The target is the chaperone NapD from Hyphomicrobiales, or possibly one domain of it: MDDVRHISSAVVIAFPHRCAEVAARLEALPDTEVHYVQDGKIVIVLEGASTGEVGSRLAAIGLMDGVLAANLVFEQIDIQDDPGAVP

The starting binder is a nanobody: EVQLVESGGGLVQAGGSLRLSCAASGFTFSNYLMGWYRQAPGKQRVVVASILNPDKTDYSNSVKGRFTISRDNAKNTVYLQMNSLKPEDTAVYYCAKESINIANFEFEDETYWGQGTQVTVSS

Residues are numbered sequentially along each chain, with no antibody numbering scheme. All structures and outcomes here are computed, not measured, so real binding may differ.

The site on NapD combines a largely nonpolar strand surface, including I13, L68 and A69, with a loop carrying F15, P16, H17 and R18. The nanobody's L33, in CDR1, rests against target F15, P16 and L68, while its framework V47 meets H17. In CDR2, S50 and L52 touch target F15 and L68 respectively, K56 hydrogen-bonds to the target backbone, and D58 forms a salt bridge with R18. In CDR3, I100, F105 and F107 gather around target I13.

The first candidate, L33W+L52W, is predicted to be severely damaging compared with the start. Both leucines lie against target L68, and with two tryptophans there the nanobody cannot be placed reliably. The large rings may crowd the same patch.

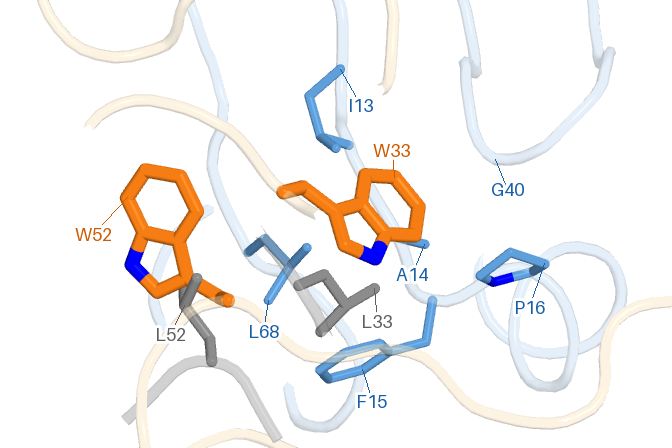
L33W+L52W is shown near target F15, P16 and L68, with old side chains in gray, new ones in orange and target residues in blue. Here and below, any dashes link polar atoms that lie close in one sampled model; the text follows the consensus of the predictions, so the two can differ.

With L33N+E98Y, the modelled interaction gets much weaker. Asparagine puts a polar amide where leucine covered target F15, P16 and L68, and tyrosine replaces a CDR3 glutamate that only grazed P16. No dependable binding arrangement emerges, so their effects cannot be separated.

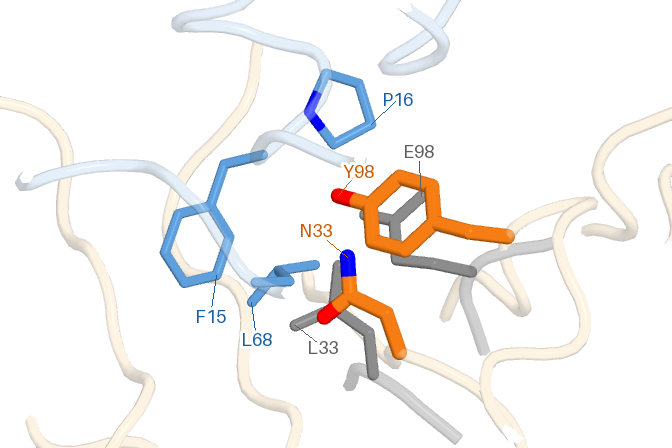
L33N+E98Y is shown with target F15, P16 and L68.

S50W+K56L is predicted to destabilize the complex. The tryptophan extends the serine's contact with target F15 to P16 and H17. The leucine keeps contact with target L68 but cannot make lysine's hydrogen bonds to the backbone of G62 and V67, and binder D58 stops packing against R18. The added surface apparently fails to repay these losses.

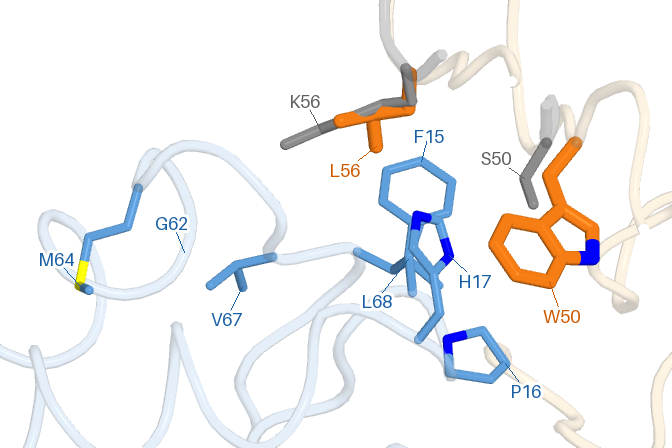
S50W+K56L appears among target F15, P16, H17, G62, V67 and L68.

N31D+E98D is predicted to be damaging. Position 31 in CDR1 has no lasting target contact with either side chain, and position 98 still only brushes target P16. Binder K56 loses its hydrogen bond to target G62, which may matter, but the contacts at the mutated sites do not explain the result.

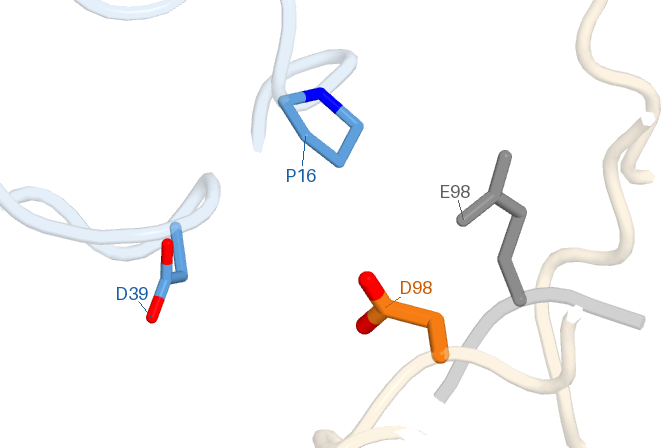
E98D is shown beside target P16 and D39.

For K56G+D58F, the prediction is a greatly destabilized complex. Glycine removes the amine that bonded to the target backbone, while phenylalanine removes the carboxylate that engaged target H17 and R18. The nanobody finds no convincing placement, suggesting that these polar links help orient CDR2.

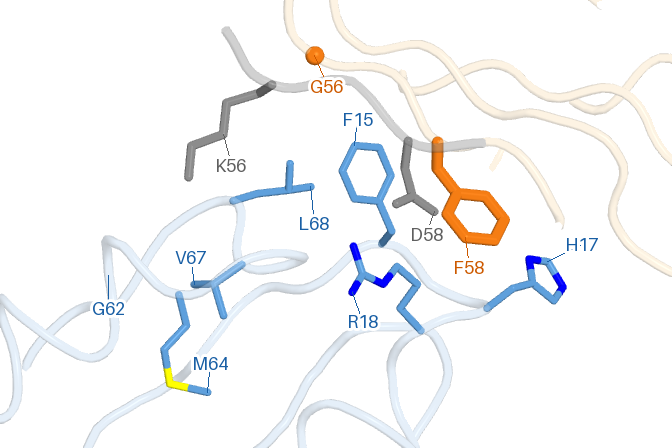
K56G+D58F is drawn with target F15, H17, R18, G62 and V67.

E98D+F105Y is predicted to be tolerated, with no clear gain. Tyrosine preserves the ring's contacts with target I13, A69 and N71 and adds a hydrogen bond to N71. Position 98 stays at the margin, and binder F107 loses contact with target G40. An extra hydrogen bond need not improve a design, perhaps because it replaces bonds to water.

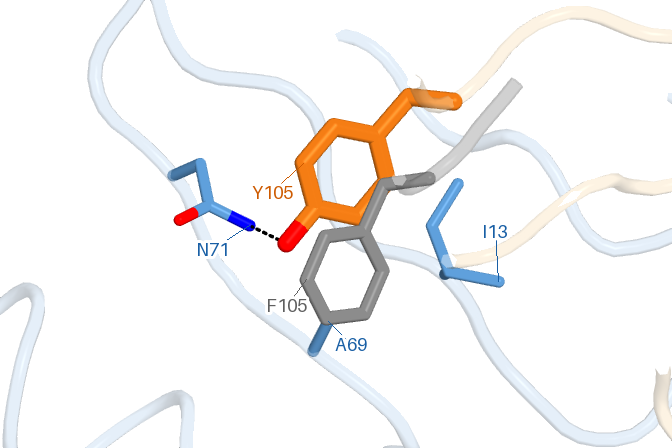
F105Y is shown against target I13, A69 and N71.

L33W+D58V makes the modelled interaction far weaker. One mutation adds bulk where leucine fitted against target F15, P16 and L68, and the other takes away the polar partner of H17 and R18. Either could be responsible, and the predicted placement is too uncertain to read new contacts from.

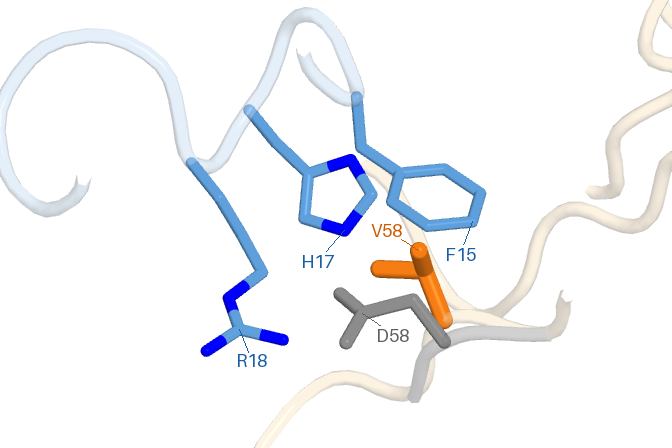
D58V, laid onto the earlier design's pose, is shown with target F15, H17 and R18.

L33E+F107E leaves the modelled interaction about as strong as before. Binder E33 still touches target F15 and L68, presumably through its methylene groups, but lets go of P16. E107 gives up the ring's contacts with target I13, G40 and K41 and sits near the similarly negative D39. New contacts elsewhere may compensate: binder I100, I102 and F105 reach target K41, I13 and V11, respectively.

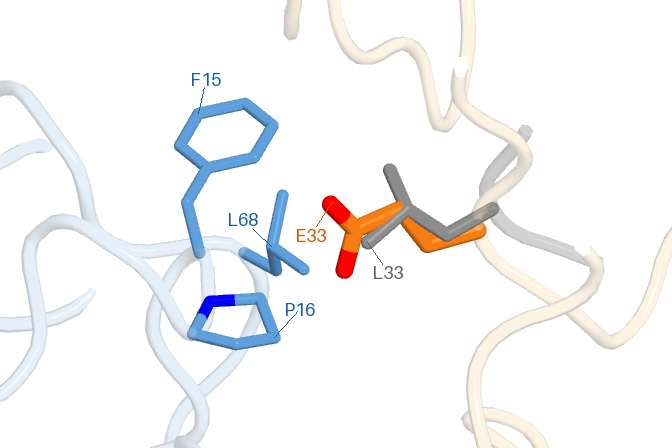
L33E appears beside target F15, P16 and L68.

K56I+D58L is predicted to be highly damaging. Neither hydrocarbon side chain can reproduce the hydrogen bonds or the salt bridge of the original CDR2 pair, and no trustworthy complex results. Nonpolar bulk seems a poor substitute for those directional contacts.

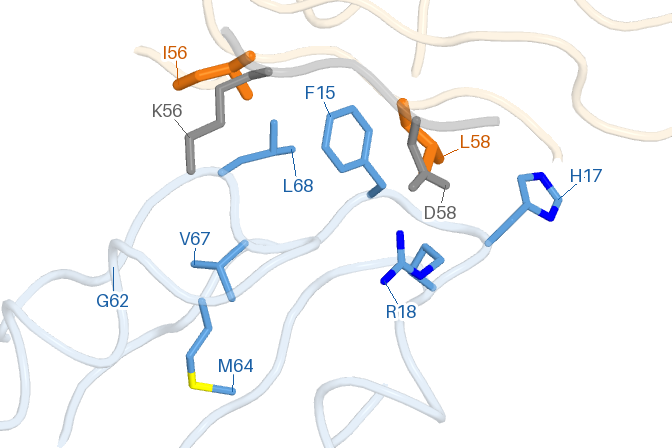
K56I+D58L is shown with target H17, R18, G62, V67 and L68.

D58S+E98N is predicted to be tolerated, roughly matching the start, which remains the best design so far. Serine loses the salt bridge to target R18 yet still touches F15 and hydrogen-bonds to H17, while N98 stays peripheral. Binder I102 and F105 gain contacts with target I13 and A70, as K56 loses its bond to G62 and F107 its contact with G40. The salt bridge therefore looks dispensable, at least when a small polar residue remains.

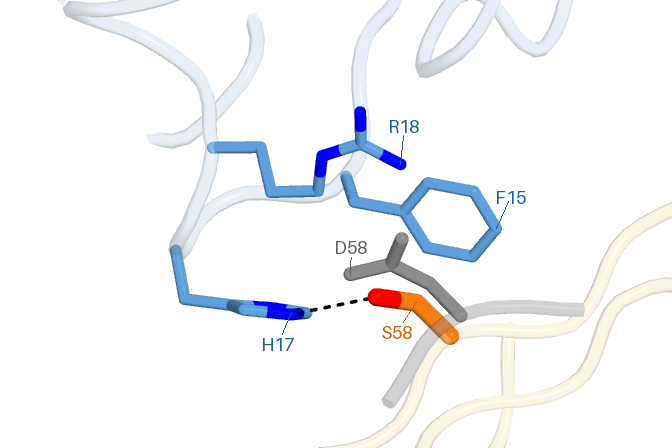
D58S is drawn beside target F15, H17 and R18.

With F105Y+E106P, predicted stability hardly changes. This time the tyrosine meets target I13 and N71 without a hydrogen bond and loses A69, while binder F107 slips off G40. Position 106 in CDR3 makes no persistent target contact as glutamate or proline. Neither mutation is kept.

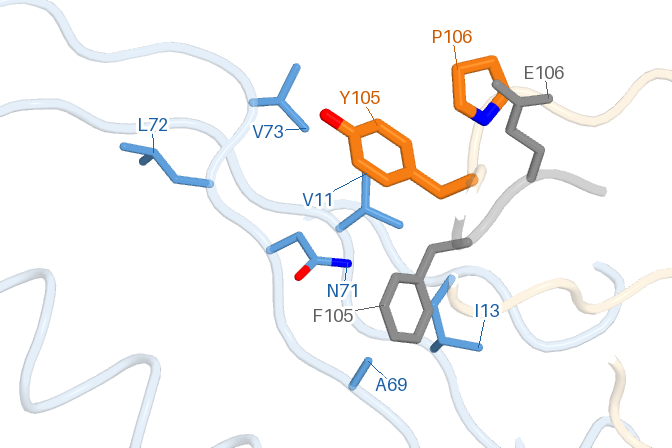
F105Y+E106P is shown near target V11, I13, A69 and N71.

I100P+F107W is predicted to be advantageous and becomes the best design so far. Proline retains isoleucine's contact with target I13. Tryptophan keeps I13 and K41 and trades G40 for the nonpolar V11. Binder I102 and F105 also pick up target I13 and V11, although D58 no longer packs against R18. The larger ring and a stiffer CDR3 plausibly cover the hydrophobic strand better, but the credit belongs to the pair.

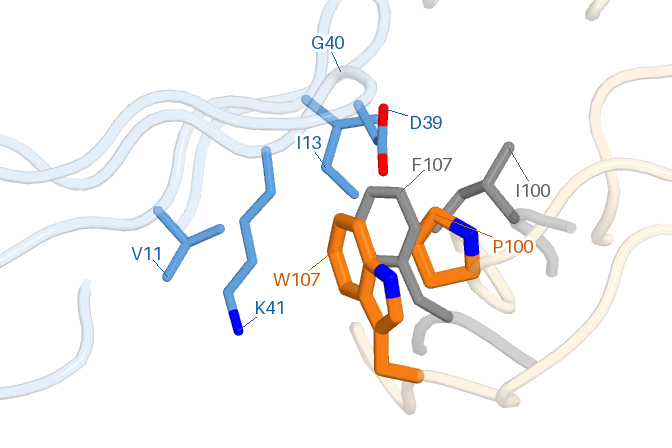
I100P+F107W appears with target V11, I13, G40 and K41.

Added to that design, T57M+S99P is predicted to stabilize the complex further, and both mutations are carried forward. Position 57 in CDR2 only skims target F15 before and after, and position 99 in CDR3 has no regular target contact. Direct contacts do not explain the gain. One possibility is that the adjacent prolines at 99 and 100 hold the loop in a suitable shape.

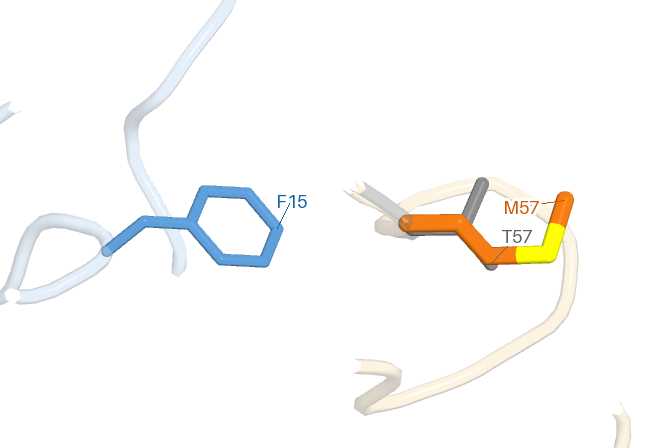
T57M is shown next to target F15.

With K56G+F105Y, the modelled interaction gets much weaker than in the best design so far. Glycine forfeits the hydrogen bonds to target G62 and V67, leaving only glancing contact with F15 and L68. Tyrosine bonds to target N71 but loses A69 and A70, and binder W107 comes away from V11 and I13. Since F105Y is tolerated in earlier pairings, the missing lysine is the likelier cause, though CDR3 has changed since then.

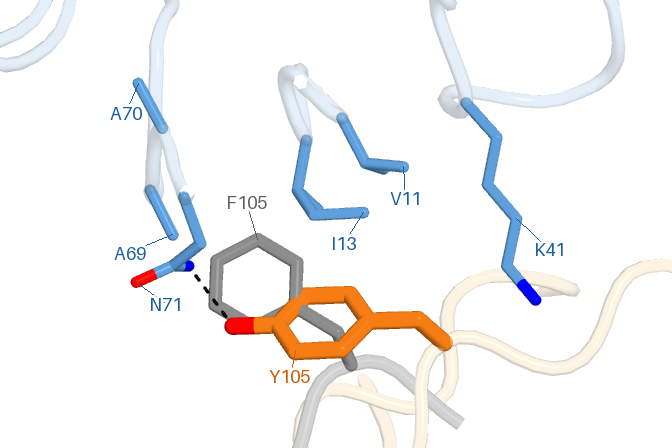
F105Y is drawn with target V11, I13, A69, A70 and N71.

M57T+W107F, which restores two starting residues, is predicted to be damaging. Threonine grazes target F15 just as methionine does, and phenylalanine keeps V11, I13 and K41 while adding G40, so the contacts offer no obvious reason. Both prolines remain, which implies that M57, W107 or both contribute something of their own.

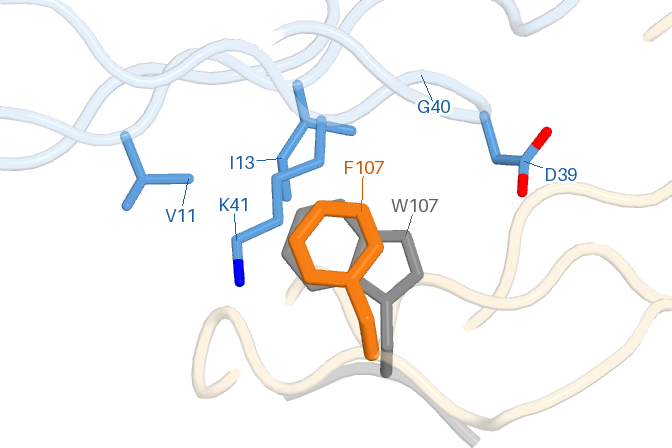
W107F is shown among target V11, I13, G40 and K41.

L33V+D58M is predicted to destabilize the complex sharply. The shorter valine keeps target L68 but no longer reaches F15 or P16. Methionine lies along target F15, H17 and R18 but cannot form aspartate's salt bridge. Together they probably loosen the hold on the same target loop.

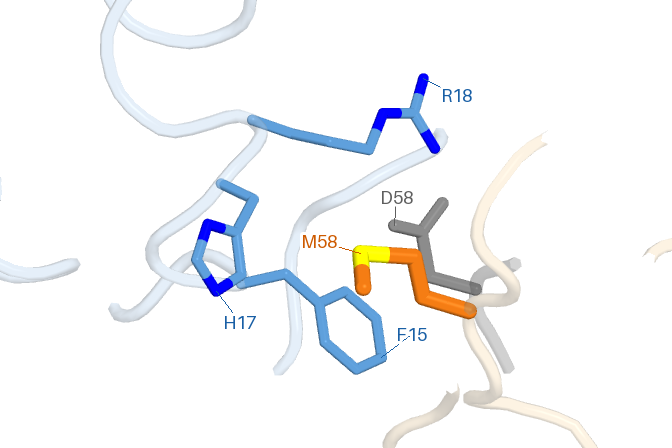
D58M appears beside target F15, H17 and R18.

The best design overall carries T57M+S99P+I100P+F107W. Its modelled interaction is much stronger than that of the start, with moderate confidence in the predicted interface.

Its sequence is: EVQLVESGGGLVQAGGSLRLSCAASGFTFSNYLMGWYRQAPGKQRVVVASILNPDKMDYSNSVKGRFTISRDNAKNTVYLQMNSLKPEDTAVYYCAKEPPNIANFEWEDETYWGQGTQVTVSS

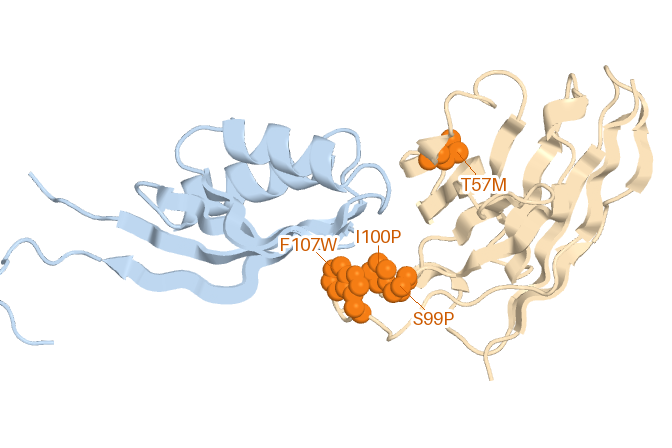
The whole final complex is shown with the target in pale blue, the binder in pale orange and the side chains that differ from the start as orange spheres.

Against NapD, the predictions favor a hydrophobic CDR3 over target V11 and I13, with P100 and I102 alongside aromatic rings at 105 and 107. Tryptophan at 107 is favored together with proline at 100, whereas tyrosine at 105 shows no benefit. The binder's M57 and P99 help as a pair despite having little direct contact.

Elsewhere, the predictions favor lysine at binder position 56 to bond with the backbone of target G62 and V67, and a small polar residue at 58, aspartate or serine, facing H17 and R18. Leucine at 33 suits target F15, P16 and L68, although glutamate is tolerated in one pairing. Bearing in mind that every mutation is tested with a partner, the changes to avoid are removing K56, making position 58 hydrophobic, and putting tryptophan or a shorter side chain at 33.